Designing a minibinder for a Leuconostoc DUF1797 domain-containing protein

The target is a DUF1797 domain-containing protein from Leuconostoc, or possibly one domain of it: MNKNVEKISELNQIINRLRAMVDAKDGHNQTRRFEAFGIEALQVEYNQDAKVWTIHEHRESRQFQFDDIDLVAIEIYDVLHDFKLIF

The starting design is a minibinder of 92 residues: SDKEVEIFKEALKKVLKEAIEEGLDPNDPKDLERIKELIKENIKKVAEENGEELSEAEEERFQRRILRKIRLALLLQEERKKEEAEEKAKAQ

Predicted structure:
């Protein structure tokens, strides 16, 4: 089986969660927390006015801003999978 | 460092935009080599814009990480395009 097919399926599930933040259309910033093993690995914010994503990675105490939802989803996937490898 | 994070993020964004604009397929060996060239070019350009000189080891690490993310992003874009084409075909 092609390992990329499994990654793409998981990434699309993450993207669906991100699309819900875009589609809220309530004029407020949307925030979602992503956890592994009961620990919050990262927090993702979407500014609906600026159309910009902010990712707060807790382990490294770093943040990124992207305007591309695919890059956001890939970062979430990578952080969660790196977290699983450690714990 | 904060500057390394800015260099990585900006280079990643520029490479993806350019790869999409050129219609590059990461499964095509010629296009894969073009993607690698875009990565090298953008890392150096963005590092210079930020007043930084990356070590060879840091540059290699950035290149590997960016390439992986670009390949995945392009596959996601391709899948999305296929889904849109299928829905448009159903509407006809």
């Amino acid at each position: 089986m092609n390992k990329n097919v499994e990654k793409i399926s998981e990434l699309n599930q993450i993207i669906n969660r991100l699309r819900a933040m875009v589609d809220a259309k309530d004029g407020h910033n949307q925030t979602r927390r992503f956890e592994a093993f009961g620990i919050e690995a990262l927090q993702v914010e979407y500014n609906q006015d600026a159309k910009v994503w902010t990712i707060h990675e807790h382990r490294e105490s770093r943040q990124f801003q992207f305007d591309d939802i695919d890059l956001v989803a890939i970062e979430i996937y990578d952080v969660l999978h790196d977290f699983k490898l450690i714990f | 460092s904060d500057k390394e994070v800015e260099i990585f993020k900006e280079a990643l964004k520029k490479v993806l935009k350019e790869a999409i604009e050129e219609g590059l397929d990461p499964n095509d060996p010629k296009d894969l080599e073009r993607i690698k060239e875009l990565i090298k070019e953008n890392i150096k350009k963005v590092a210079e814009e930020n007043g930084e000189e990356l070590s060879e080891a840091e540059e290699e690490r950035f290149q590997r990480r960016i390439l992986r993310k670009i390949r995945l992003a392009l596959l996601l874009q391709e899948e999305r395009k296929k889904e849109e084409a299928e829905e448009k075909a159903k509407a006809q």

The site has two parts. On one side, a target strand presents the aromatic rings of Phe64 and Phe66, near Asp67 in a loop and Leu71 in a helix. On the other, target helices display nonpolar Ile8, Ile15 and Ile74 alongside acidic Asp70, Glu75 and Asp78. The binder lays helix 1 against the first part and helix 3 against the second.

Every structure and every verdict on binding here comes from computation rather than experiment. Each round makes one or more substitutions in the parent, meaning the best design so far, and is judged against it.

1. What happens when binder Arg68, in helix 3, changes to Lys? Prediction: the effect is neutral, and the parent keeps Arg68. The arginine forms a salt bridge with target Asp78 but also sits near the positive charge of target Lys7. Lysine makes no lasting contact with the target, so the loss of an attraction may be offset by the loss of a repulsion.

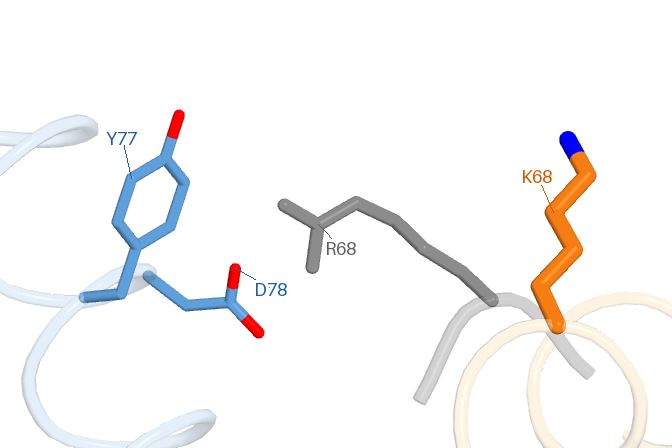
Binder Arg68 to Lys, with the old side chain in gray, the new one in orange, and target Tyr77 and Asp78 in blue. Throughout, dashed lines are the polar contacts of just the one model drawn; the text goes by what most predictions agree on, which may be fewer bonds.

2. What if binder helix 3 takes Leu76 to Lys and Arg80 to Ala together? Prediction: the effect is strongly negative, and both are dropped. In the parent, Leu76 nestles among target Ile8, Leu11, Ile15, Asp70 and Ile74, while Arg80 pairs with target Asp70 near the like-charged Arg19. The variant cannot be placed reliably on the target. A charge in a mostly nonpolar patch and a missing salt bridge are both plausible causes, which this round cannot separate.

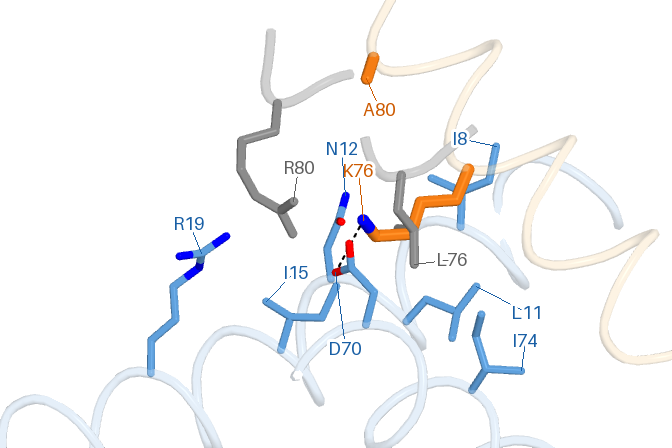
Binder Leu76 to Lys and Arg80 to Ala, with target Ile8, Leu11, Asn12, Ile15, Arg19, Asp70 and Ile74.

3. How does binder Leu76 to Ala fare by itself? Prediction: the effect is negative, so Leu76 stays. Alanine only grazes target Ile8 and Asn12. Binder Leu72 also loses target Ile74, and binder Lys69 loses its salt bridge to target Glu75. New contacts, including a salt bridge from binder Asp2 to target Arg62, apparently cannot make up for the lost packing.

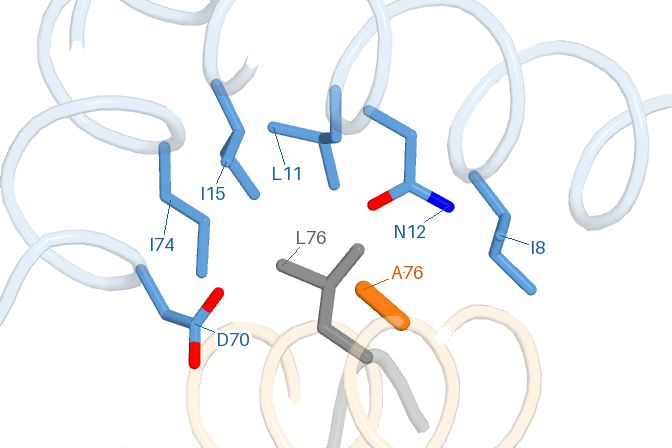
Binder Leu76 to Ala, with target Ile8, Leu11, Asn12, Ile15, Asp70 and Ile74.

4. In binder helix 1, what does Lys9 to Val do? Prediction: its effect is positive, and Val9 enters the parent. Both side chains rest on target Phe64 and Phe66, but compact, uncharged valine probably suits those rings better. Its neighbors adjust too: binder Phe8 now meets target Phe64, and binder Lys13 leaves target Phe66 for a salt bridge with Asp67. The gain comes despite binder Arg65 approaching the like charge of target Arg62.

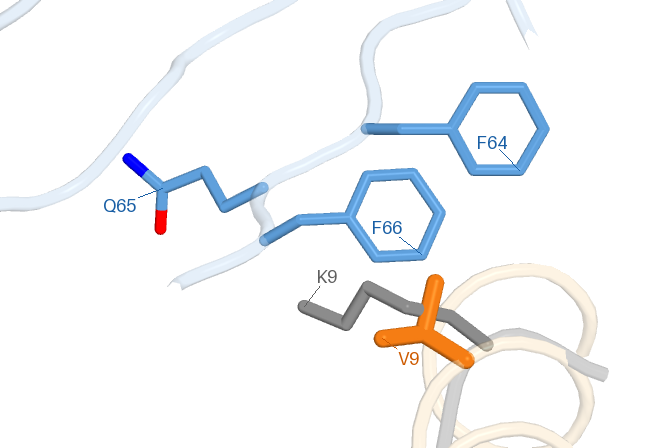
Binder Lys9 to Val, with target Phe64, Gln65 and Phe66.

5. Does it matter if binder Lys69, in helix 3, changes to Arg? Prediction: the substitution has a negative effect and is set aside. Either residue lies against target Ile74 and forms salt bridges with Glu75 and Asp78. The contacts do not explain the difference.

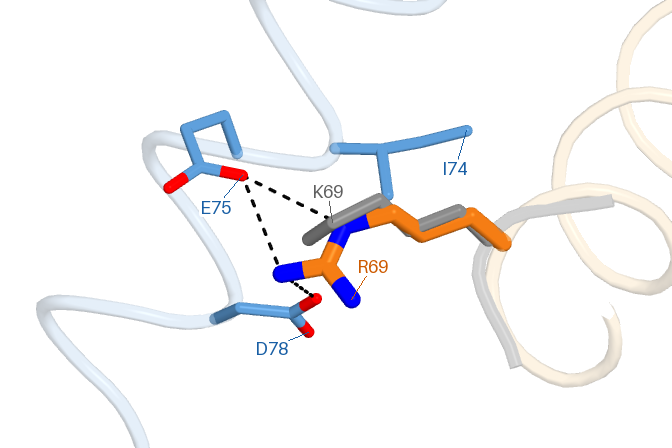
Binder Lys69 to Arg, with target Ile74, Glu75 and Asp78.

6. What follows from Phe8 to Leu in binder helix 1? Prediction: a negative effect, leaving Phe8 in place. Leucine still touches target Phe64, and binder Leu72 gains target Lys7, but the salt bridge between binder Lys13 and target Asp67 disappears. A flat aromatic ring may fit against Phe64 better than a branched aliphatic side chain does.

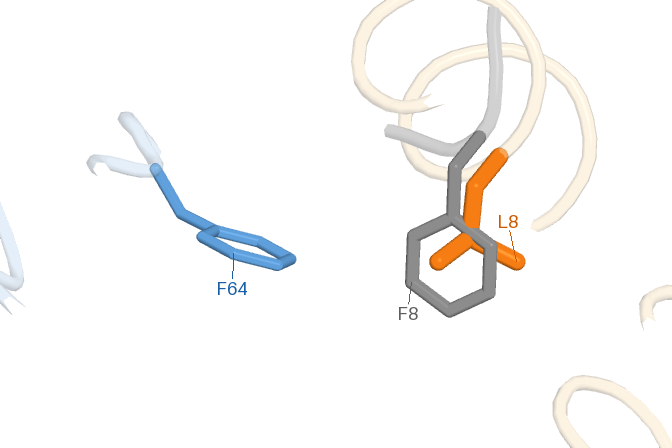
Binder Phe8 to Leu, with target Phe64.

7. How does binder helix 3 respond to Leu76 to Val? Prediction: the effect is strongly negative, and the parent is unchanged. In this parent, leucine reaches target Ile8, Ile15 and Asp70, whereas valine meets only Leu11. Across the interface, binder Phe8 loses target Phe64 and binder Lys13 loses target Asp67. Valine is shorter, branches next to the backbone and is less favorable in helices, so shape probably matters here as well as nonpolar character.

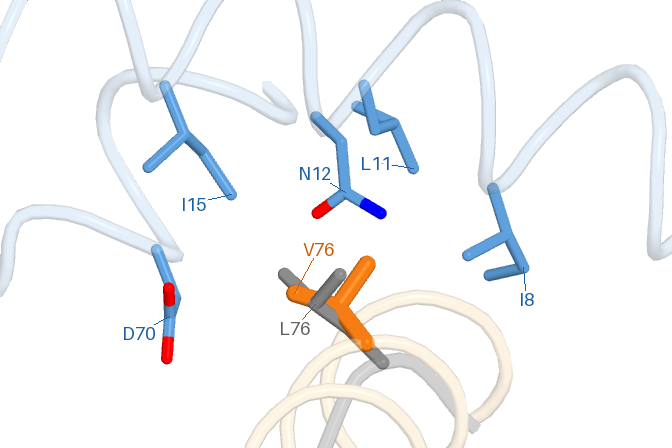
Binder Leu76 to Val, with target Ile8, Leu11, Asn12, Ile15 and Asp70.

8. What is the result of Lys13 to Leu in binder helix 1? Prediction: the effect comes out negative, and Lys13 is retained. The salt bridge to target Asp67 gives way to a glancing contact with Leu71. Binder Leu12 also loses target Phe66 and Leu71, although binder Leu72 gains target Lys7 and Leu11. Next to this acidic loop residue, a positive charge seems more useful than extra nonpolar surface.

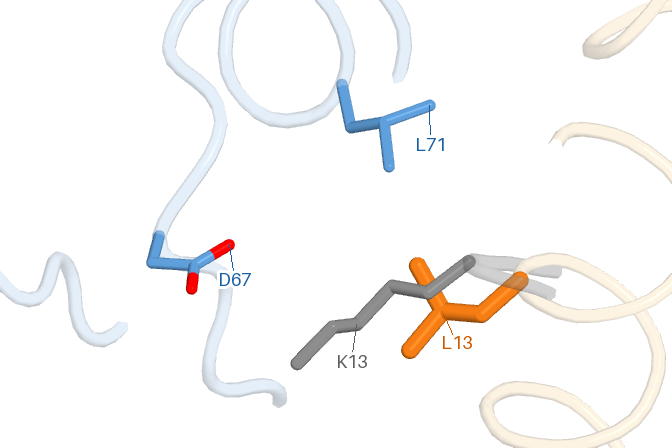
Binder Lys13 to Leu, with target Asp67 and Leu71.

9. What if the binder combines Val5 to Pro in helix 1 with Glu79 to Tyr in helix 3? Prediction: together they have a positive effect, and both join Val9 in the parent. Position 5 still rests on target Phe64 and position 79 on target Ile8. Binder Leu75 gains Ile8 as well, while binder Leu12 loses target Phe66. Proline is often tolerated near the start of a helix, and tyrosine may cover Ile8 better than charged glutamate, but neither can be credited alone.

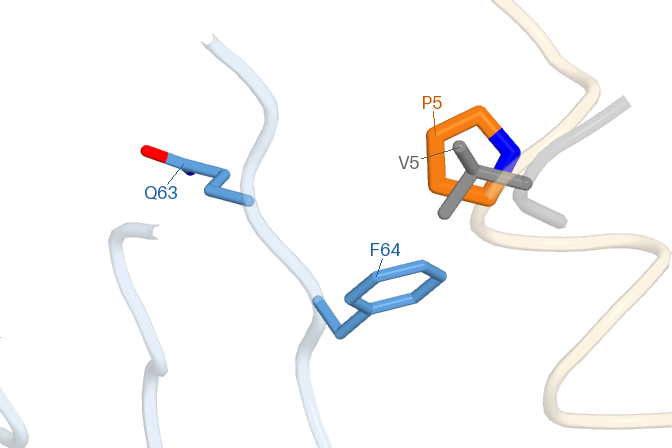
Binder Val5 to Pro, with target Gln63 and Phe64.

10. What does Leu12 to Met do in binder helix 1? Prediction: the effect is negative, and the parent keeps Leu12. Leucine sits against target Leu71, while methionine contacts Phe66 instead. The exchange of partners, or the cost of ordering a more flexible side chain, may be responsible.

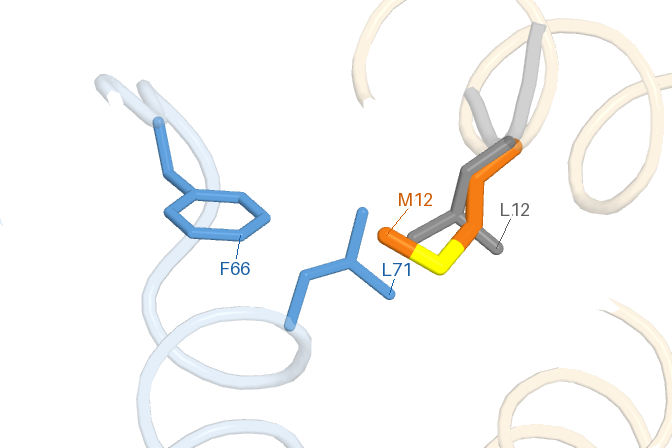
Binder Leu12 to Met, with target Phe66 and Leu71.

11. At the same binder position, how does Leu12 to Phe compare? Prediction: this effect is also negative, so Leu12 remains. The ring touches both target Phe66 and Leu71. Binder Lys13 gains target Leu71, binder Leu75 gains target Lys7, and binder Tyr79 hydrogen-bonds to target Asn12. These added contacts do not account for the outcome. Together with round 10, it suggests that leucine's particular shape matters more than simply reaching Leu71.

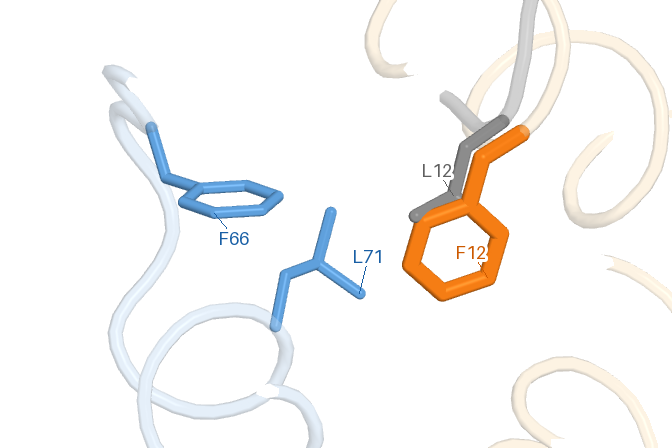
Binder Leu12 to Phe, with target Phe66 and Leu71.

12. What comes of Lys90 to Ala, near the end of binder helix 3? Prediction: the effect is negligible, and the substitution is not carried forward. Neither side chain holds a contact with the target, which is probably why the choice makes so little difference.

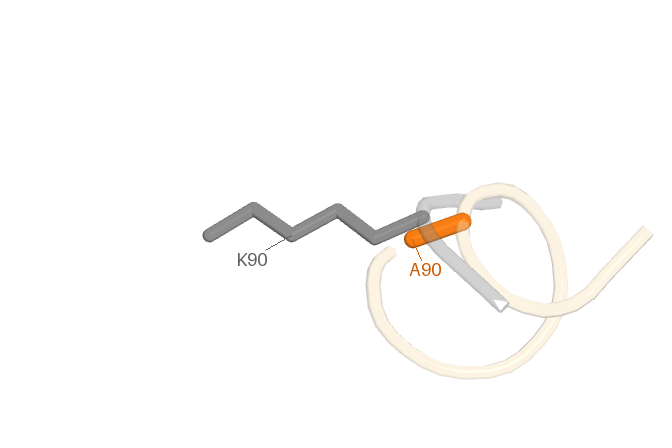
Binder Lys90 to Ala, with no target residue near enough to be drawn.

13. How does Phe8 to Ser in binder helix 1 turn out? Prediction: it has a negative effect, and Phe8 is kept. Small, polar serine gives up the contact with target Phe64. In binder helix 3, Arg68 stops packing against target Asp78, and Lys69 loses its salt bridge to that residue. As in round 6, removing the aromatic ring seems to unsettle contacts beyond its own.

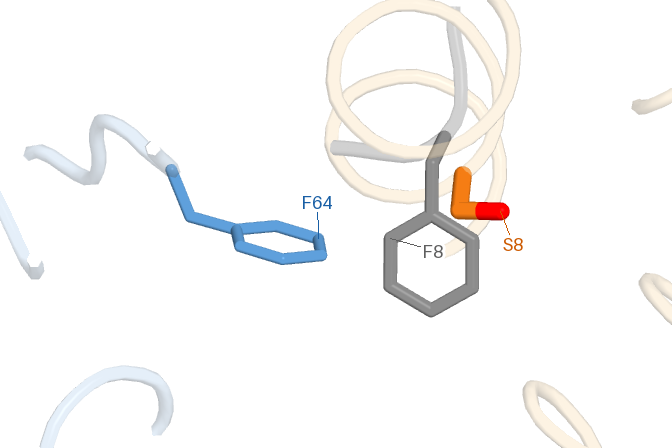
Binder Phe8 to Ser, with target Phe64.

14. What happens with Leu16 to Asp in binder helix 1 plus Leu75 to Lys in helix 3? Prediction: the combined effect is negative, and neither is adopted. Leu16 only brushes target Leu71, whereas aspartate presses against it and brings a negative charge near target Asp68. Leu75 lies on target Asn4 and Ile8, whereas lysine scarcely reaches Ile8. The binder shifts on the target, with Phe8 losing target Phe64 and Lys13 trading target Asp67 for Phe66 and the Gln65 backbone. Repulsion, lost packing or both could be the cause.

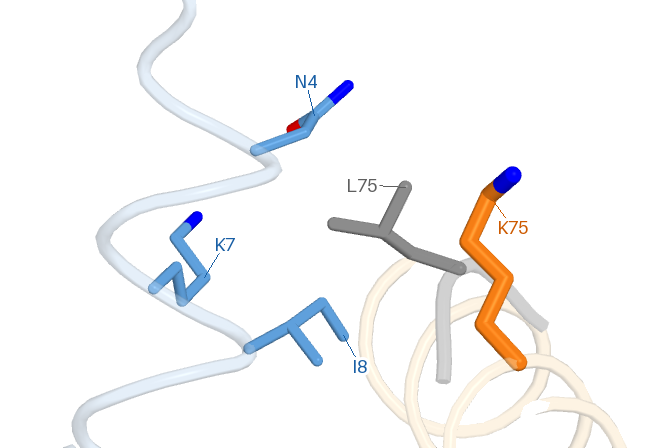
Binder Leu75 to Lys, with target Asn4, Lys7 and Ile8.

15. What if Phe8 to Asp in binder helix 1 accompanies Leu76 to Trp in helix 3? Prediction: the pair's effect is negative, and the parent stands. Where leucine touches target Ile8 and Asp70, tryptophan also covers Leu11, Asn12 and Ile15 and hydrogen-bonds to Asp70. Binder Asp8 keeps contact with target Phe64 but lies near the like-charged Glu75. Binder Leu12 loses target Leu71, and binder Lys69 loses its salt bridge to target Asp78. Other replacements of Phe8 also fare worse, so aspartate may contribute, and the effect of tryptophan alone is unknown.

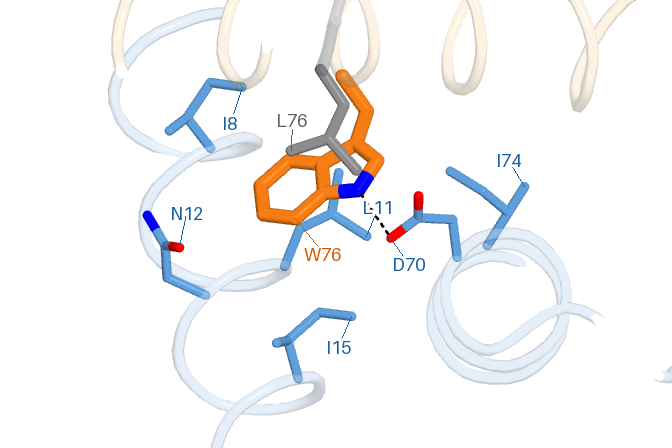
Binder Leu76 to Trp, with target Ile8, Leu11, Asn12, Ile15, Asp70 and Ile74.

16. How do Val9 to Tyr in binder helix 1 and Tyr79 to Phe in helix 3 perform together? Prediction: their effect is negative, and both are discarded. Valine rests on target Phe64 and Phe66. Tyr9 keeps Phe66, reaches Leu71, and hydrogen-bonds to the Asp67 side chain and the backbone of Asp67 and Asp68, but both it and binder Phe8 lose Phe64. Position 79 stays on target Ile8. Lost packing on Phe64 is a plausible cause, though the missing hydroxyl at position 79 could matter too.

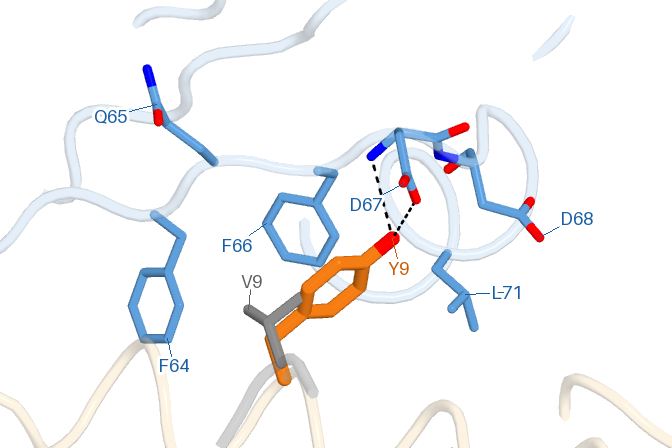
Binder Val9 to Tyr, with target Phe64, Gln65, Phe66, Asp67, Asp68 and Leu71.

The best design overall comes from round 9 and carries Val5 to Pro, Lys9 to Val and Glu79 to Tyr. It is predicted to bind far better than the starting design, and its interface is modelled with confidence.

Its sequence is: SDKEPEIFVEALKKVLKEAIEEGLDPNDPKDLERIKELIKENIKKVAEENGEELSEAEEERFQRRILRKIRLALLLQEYRKKEEAEEKAKAQ

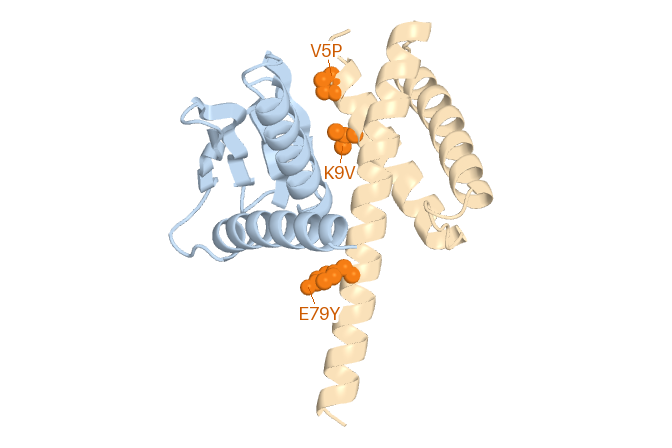
The whole final complex, with the target in pale blue, the binder in pale orange and the side chains that differ from the start as orange spheres.

On binder helix 1, the predictions favor nonpolar cover for target Phe64, Phe66 and Leu71: an aromatic ring at position 8, compact valine at 9 and leucine at 12, with lysine at 13 to pair with target Asp67. Binder Pro5 on target Phe64 and, in helix 3, Tyr79 on target Ile8 are favored as a pair.

Elsewhere on binder helix 3, they favor leucine at position 76 against target Ile8 and Asp70, and lysine over arginine at 69 for target Glu75 and Asp78. In the final model, binder Leu72 and Leu75 extend the packing, Arg68 pairs with target Asp78 and Asp82, and Arg80 pairs with target Asp70, though the separate value of these contacts is not established.

The predictions argue against shortening binder Leu76, removing the ring of Phe8 or trading the charge of Lys13 for leucine. New charges at binder positions 8, 16, 75 and 76 also look unfavorable, although each appears only alongside another substitution. Larger side chains that add contacts do not necessarily improve predicted binding, which seems to depend more on a good fit at both parts of the site at once.